Designing a minibinder against acyl-coenzyme A thioesterase 13

The surface covered by this binder spans an exposed strand edge, neighbouring loops and helical patches rich in hydrophobic side chains. It belongs to acyl-coenzyme A thioesterase 13 from Petrosaviidae. The 67-residue minibinder pairs a short strand with that edge and lays a loop and two helices over the rest.

Target sequence: MGEDEGDSKGAAARRWLESMVAKPPSQPSSSSTSRVVGDGGFFNALTLWDLRVSLTHAGRALCSFRVPRHLTDSDGNWIPGAMSTVIDLVGAAAILSEKGELRVSADMDITYLSPAKIDDEVEVDARVLGHKGRVSAVLVELRKKRNGERVALGKLWMASGRPLIKSSKL

Starting binder: MRMRVKYVDPEIPKNNQPAIDWLDDEYEERIKELREAGDEEGIRAAQAEYRQLRFKWEVAGQAPPEQ

All structures and outcomes here are computed, and none has been checked by experiment. Each candidate is compared with the parent sequence, the best design so far, and swaps are discarded unless noted as kept. Swaps are always in the binder.

1. Problem: Lys6 makes backbone hydrogen bonds with target Ile110 and Tyr112, while Lys56, in the second helix, touches target Thr85 and forms a salt bridge with Asp88. What do Lys6Gly and Lys56Met do together? Solution: Predicted affinity increases, and both swaps are kept. Gly6 retains the Ile110 bond, and Met56 lies against target Ser84, Thr85 and Asp88. Nonpolar packing may compensate for the salt bridge, but neither swap can be credited separately.

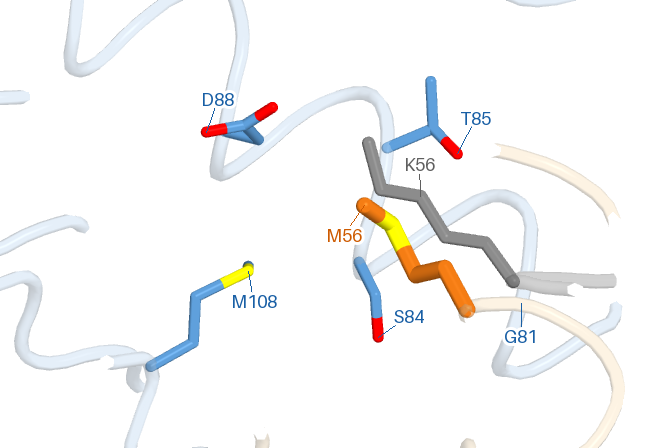
Lys56Met near target Ser84, Thr85 and Asp88, with the old side chain gray, the new one orange and target residues blue. Dashes in these pictures mark polar contacts in a single prediction; the discussion ignores those that don't recur across predictions.

2. Problem: Asn16, in the first helix, grazes target Ile79, Pro80 and Gly81. How does Asn16Leu fare? Solution: The candidate scores far below the parent sequence. The model cannot place it reliably, perhaps because this spot suits a compact polar side chain better than leucine.

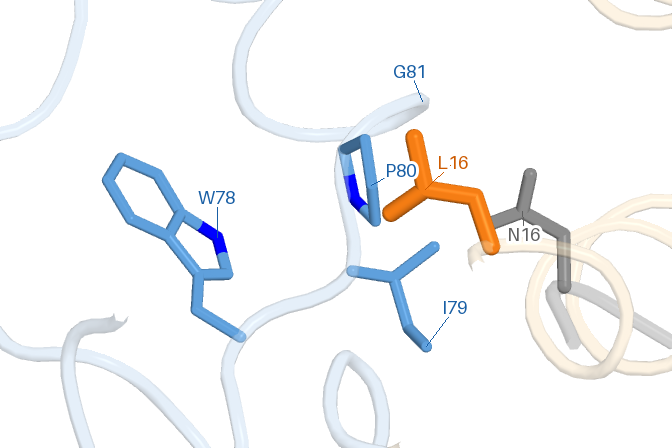
Asn16Leu overlaid on the earlier pose, near target Ile79, Pro80 and Gly81.

3. Problem: Further along that helix, Arg30 rests on target Phe42 and Phe43. What if Arg30Leu accompanies Asn16Leu? Solution: The pair is inferior by the score, though less so than Asn16Leu alone. Leu16 meets target Ile79 and Leu30 keeps both phenylalanines, but binder Ile12 loses target Pro115, and binder Pro13 loses Asp73 and Pro80. A displaced binder loop may account for the cost.

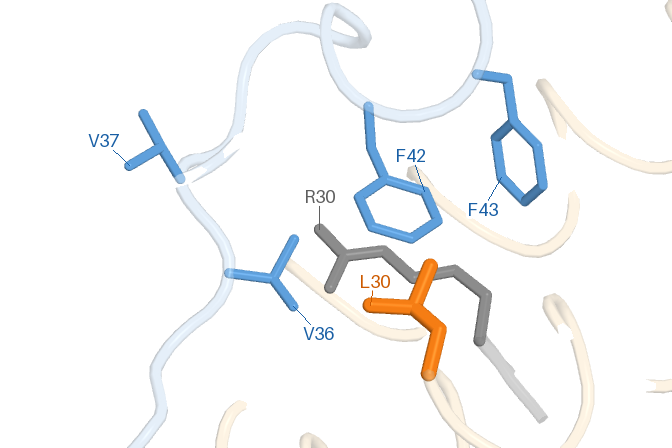
Arg30Leu beside target Val36, Val37, Phe42 and Phe43.

4. Problem: Trp22, in the first helix, lies against target Leu46 and His70. What follows from Trp22Asn? Solution: Predicted affinity decreases sharply, and no dependable complex emerges. Asparagine is probably too small and polar to replace the broad ring on this patch.

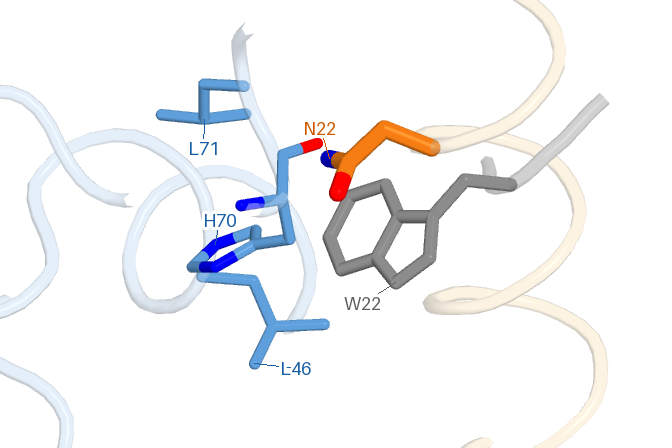
Trp22Asn overlaid on the earlier pose, near target Leu46, His70 and Leu71.

5. Problem: Glu11, in the binder loop, touches target Pro115. Does Glu11Gln make a difference? Solution: It scores about level with the parent sequence, so Glu11 stays. Gln11 only brushes target Asn77 and Pro115, and the negative charge seems to matter little here.

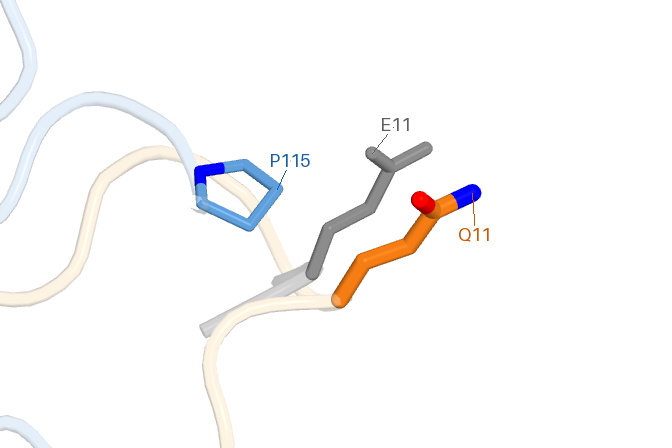
Glu11Gln beside target Pro115.

6. Problem: Ala19, in the first helix, sits against target Ile79. What is the effect of Ala19Ser? Solution: By the model, this candidate is much less likely to bind. Its placement is uncertain, but burying a hydroxyl against isoleucine without a hydrogen-bond partner is a plausible cost.

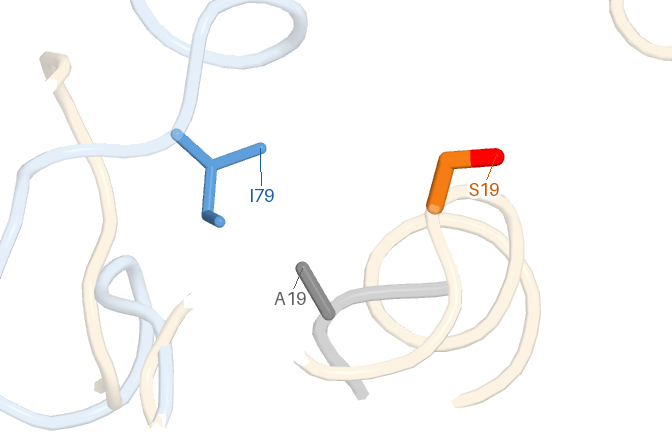
Ala19Ser overlaid on the earlier pose, beside target Ile79.

7. Problem: Asp9, in the loop, bonds backbone to backbone with target Tyr112 and touches Leu113, while Leu23, in the first helix, meets target Phe43. How do Asp9Lys and Leu23Gln perform? Solution: They score far below the parent sequence, with no trustworthy binding arrangement. The charge reversal, the polar group beside an aromatic ring, or both could be responsible.

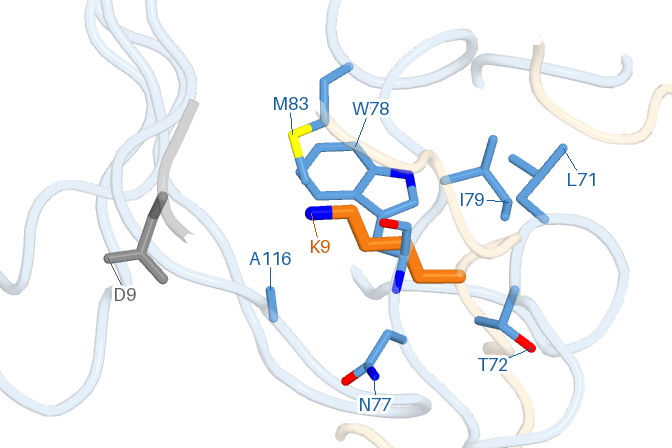
Asp9Lys with target residues including Leu71, Asn77, Trp78 and Ile79.

8. Problem: What does Asp9Lys do alone, at that same contact with target Tyr112 and Leu113? Solution: Predicted affinity again decreases steeply, and the pose is unresolved. This swap is enough for a large loss, leaving the effect of Leu23Gln unknown. Lysine could make the same backbone bond, so the aspartate side chain may help shape the loop.

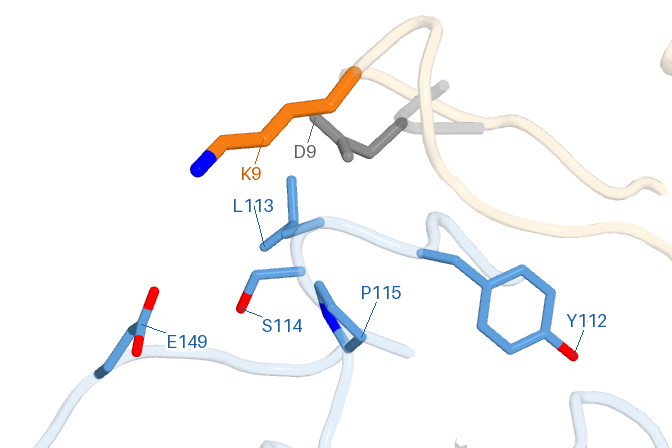
Asp9Lys near target Tyr112, Leu113, Ser114 and Pro115.

9. Problem: Arg30 covers target Phe42 and Phe43. How does Arg30Gln compare? Solution: The model rates it less likely to bind. Gln30 touches the same rings, so the contacts do not explain the drop, although arginine's long, cationic side chain may suit aromatic faces better.

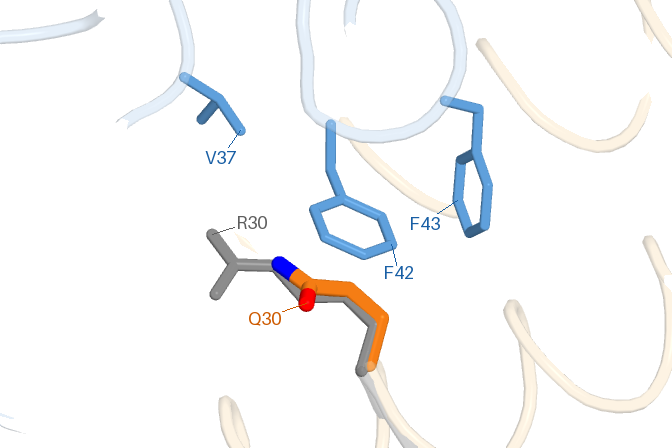
Arg30Gln beside target Val37, Phe42 and Phe43.

10. Problem: Glu33, in the first helix, has no lasting contact with the target. What happens with Glu33Gln? Solution: The candidate scores below the parent sequence, and its position on the target becomes uncertain. No direct contact accounts for this.

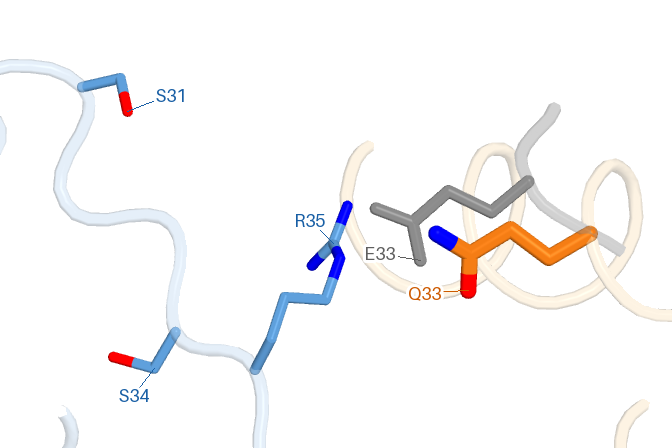
Glu33Gln near target Ser31, Ser34 and Arg35.

11. Problem: Gly61, in the second helix, lightly brushes target Pro80 and Tyr112. Where does Gly61Lys lead? Solution: It is superior by the score and joins the parent sequence. Lys61 makes no consistent target contact, so the gain may be indirect, perhaps because lysine favors a helix more than glycine does.

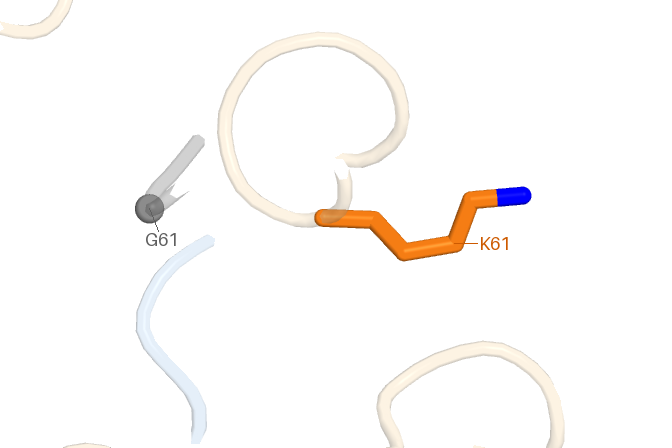
Gly61Lys with the old binder overlaid on the new pose and no target residue close enough to draw.

12. Problem: Pro13, in the loop, nestles against target Asp73, Asn77 and Pro80. What comes of Pro13Tyr? Solution: Binding becomes far less likely, by the model, which finds no convincing pose. Tyrosine may crowd the site while removing proline's restraint on the backbone.

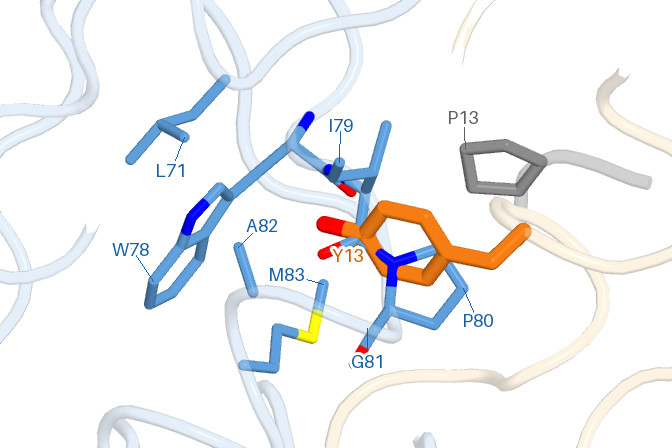
Pro13Tyr overlaid on the earlier pose, near target Trp78, Ile79 and Pro80.

13. Problem: Glu49, in the second helix, touches target Gly41, Phe43 and Asn44, and hydrogen-bonds to the backbone of Phe42, Phe43 and Asn44 and to the Asn44 side chain. What does Glu49Asn change? Solution: Predicted affinity increases, and the swap is carried forward. Asn49 preserves those hydrogen bonds and rests against target Gly40, Gly41 and Phe43. A shorter, neutral side chain may fit more snugly where this target helix begins.

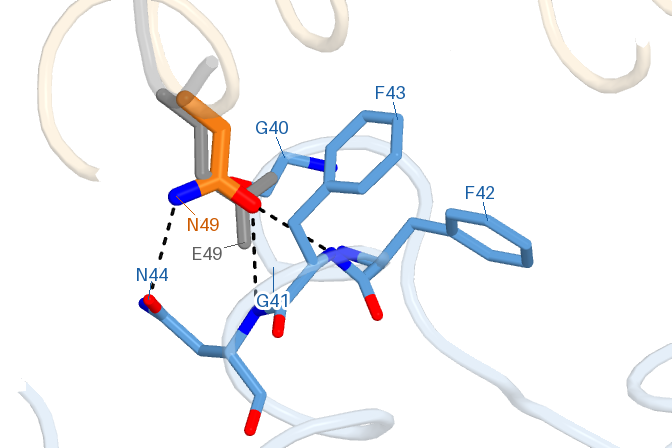
Glu49Asn beside target Gly40, Gly41, Phe42, Phe43 and Asn44.

14. Problem: Ala60, in the second helix, leans on target Pro80. How does Ala60Gly turn out? Solution: It is far inferior by the score. Gly60 hardly reaches Pro80, binder Asn16 loses that proline, and binder Met56 loses target Met108. Binder Arg2, Asn16 and Leu23 gain contacts with target Asp107, Ile79 and Phe43 respectively, without making up the difference. Alanine's methyl group probably both fills space and steadies the helix.

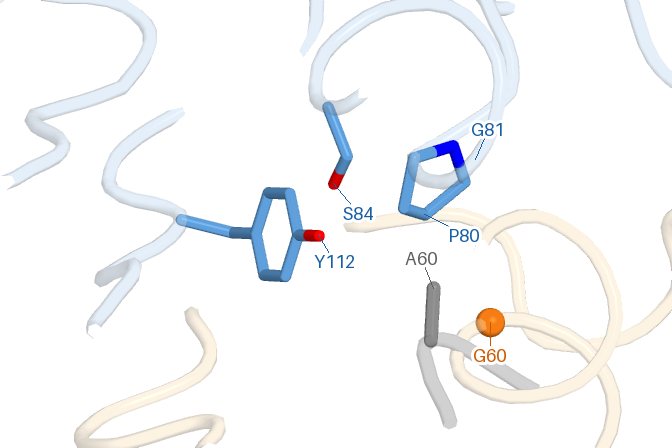
Ala60Gly near target Pro80, Gly81, Ser84 and Tyr112.

15. Problem: Neighbouring Val59 makes no regular contact with the target. What about Val59Lys? Solution: Predicted affinity decreases. Lys59 also stays clear of the target, and binder Ile12 gains a contact with target Pro80, which leaves the loss unexplained.

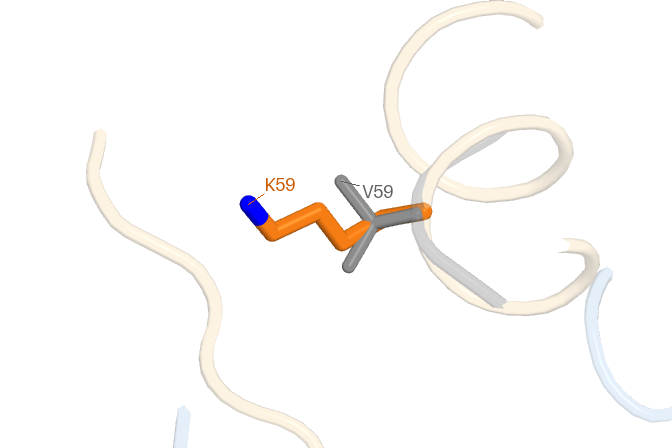
Val59Lys, with no target residue close enough to draw.

16. Problem: In the loop, Val8 touches target Tyr112, and Ile12 touches target Tyr112, Ser114 and Pro115. What results from Val8Leu with Ile12Val? Solution: The candidate scores below the parent sequence. Leu8 bonds to the Tyr112 backbone and meets target Leu113, while Val12 loses Tyr112. Binder Gly6 also gains a backbone bond to Tyr112, as binder Tyr7 loses its own and shifts from target Thr111 and Leu113 onto Pro80 and Tyr112. This rearrangement may be the cost, though it cannot be pinned on either swap.

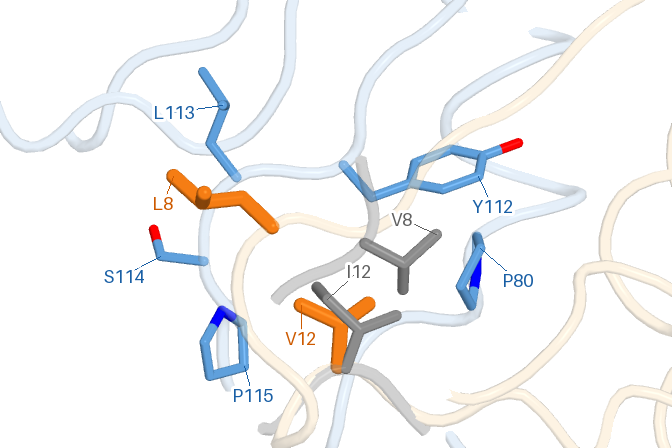
Val8Leu and Ile12Val near target Tyr112, Leu113, Ser114 and Pro115.

The best design is candidate 13, which carries Lys6Gly, Glu49Asn, Lys56Met and Gly61Lys. It scores far above the start, and its interface is predicted with confidence.

Final binder: MRMRVGYVDPEIPKNNQPAIDWLDDEYEERIKELREAGDEEGIRAAQANYRQLRFMWEVAKQAPPEQ

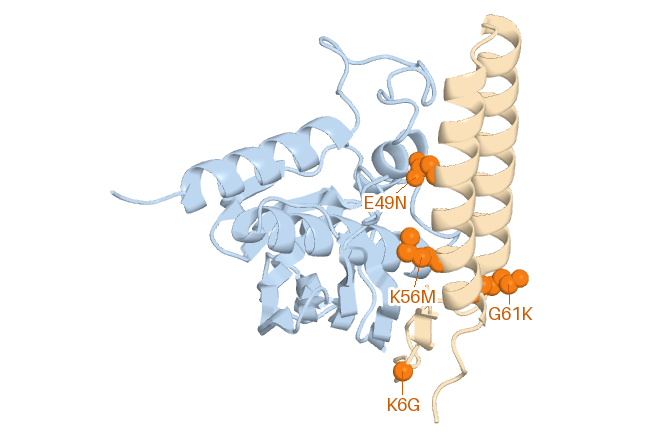
The whole final complex, with the target pale blue, the binder pale orange and side chains that differ from the start as orange spheres.

The predictions favor a binder that pairs its backbone with the target strand from Ala106 to Tyr112, here through Arg2, Arg4, Gly6, Tyr7 and Asp9. In the binder loop, they prefer aspartate at 9 and proline at 13. Around target Ile79 and Pro80 they favor compact side chains, namely Asn16, Ala19 and Ala60.

Larger binder groups cover the remaining surface: Trp22 on target Leu46 and His70, Arg30 on Phe42 and Phe43, and Met56 near Thr85. Binder Tyr27, Tyr50 and Leu53 also meet Phe43, and Trp57 covers Ile79, though these are never varied. At binder position 49, a short, neutral hydrogen-bonding side chain is favored, and at 61 lysine is preferred to glycine.

By the model, the changes to avoid most are extra bulk at 13 or 16, a hydroxyl at 19, charge reversal at 9, and loss of the ring at 22 or the methyl at 60. Positions without steady target contacts also need care, since swaps at 33 and 59 lower predicted affinity.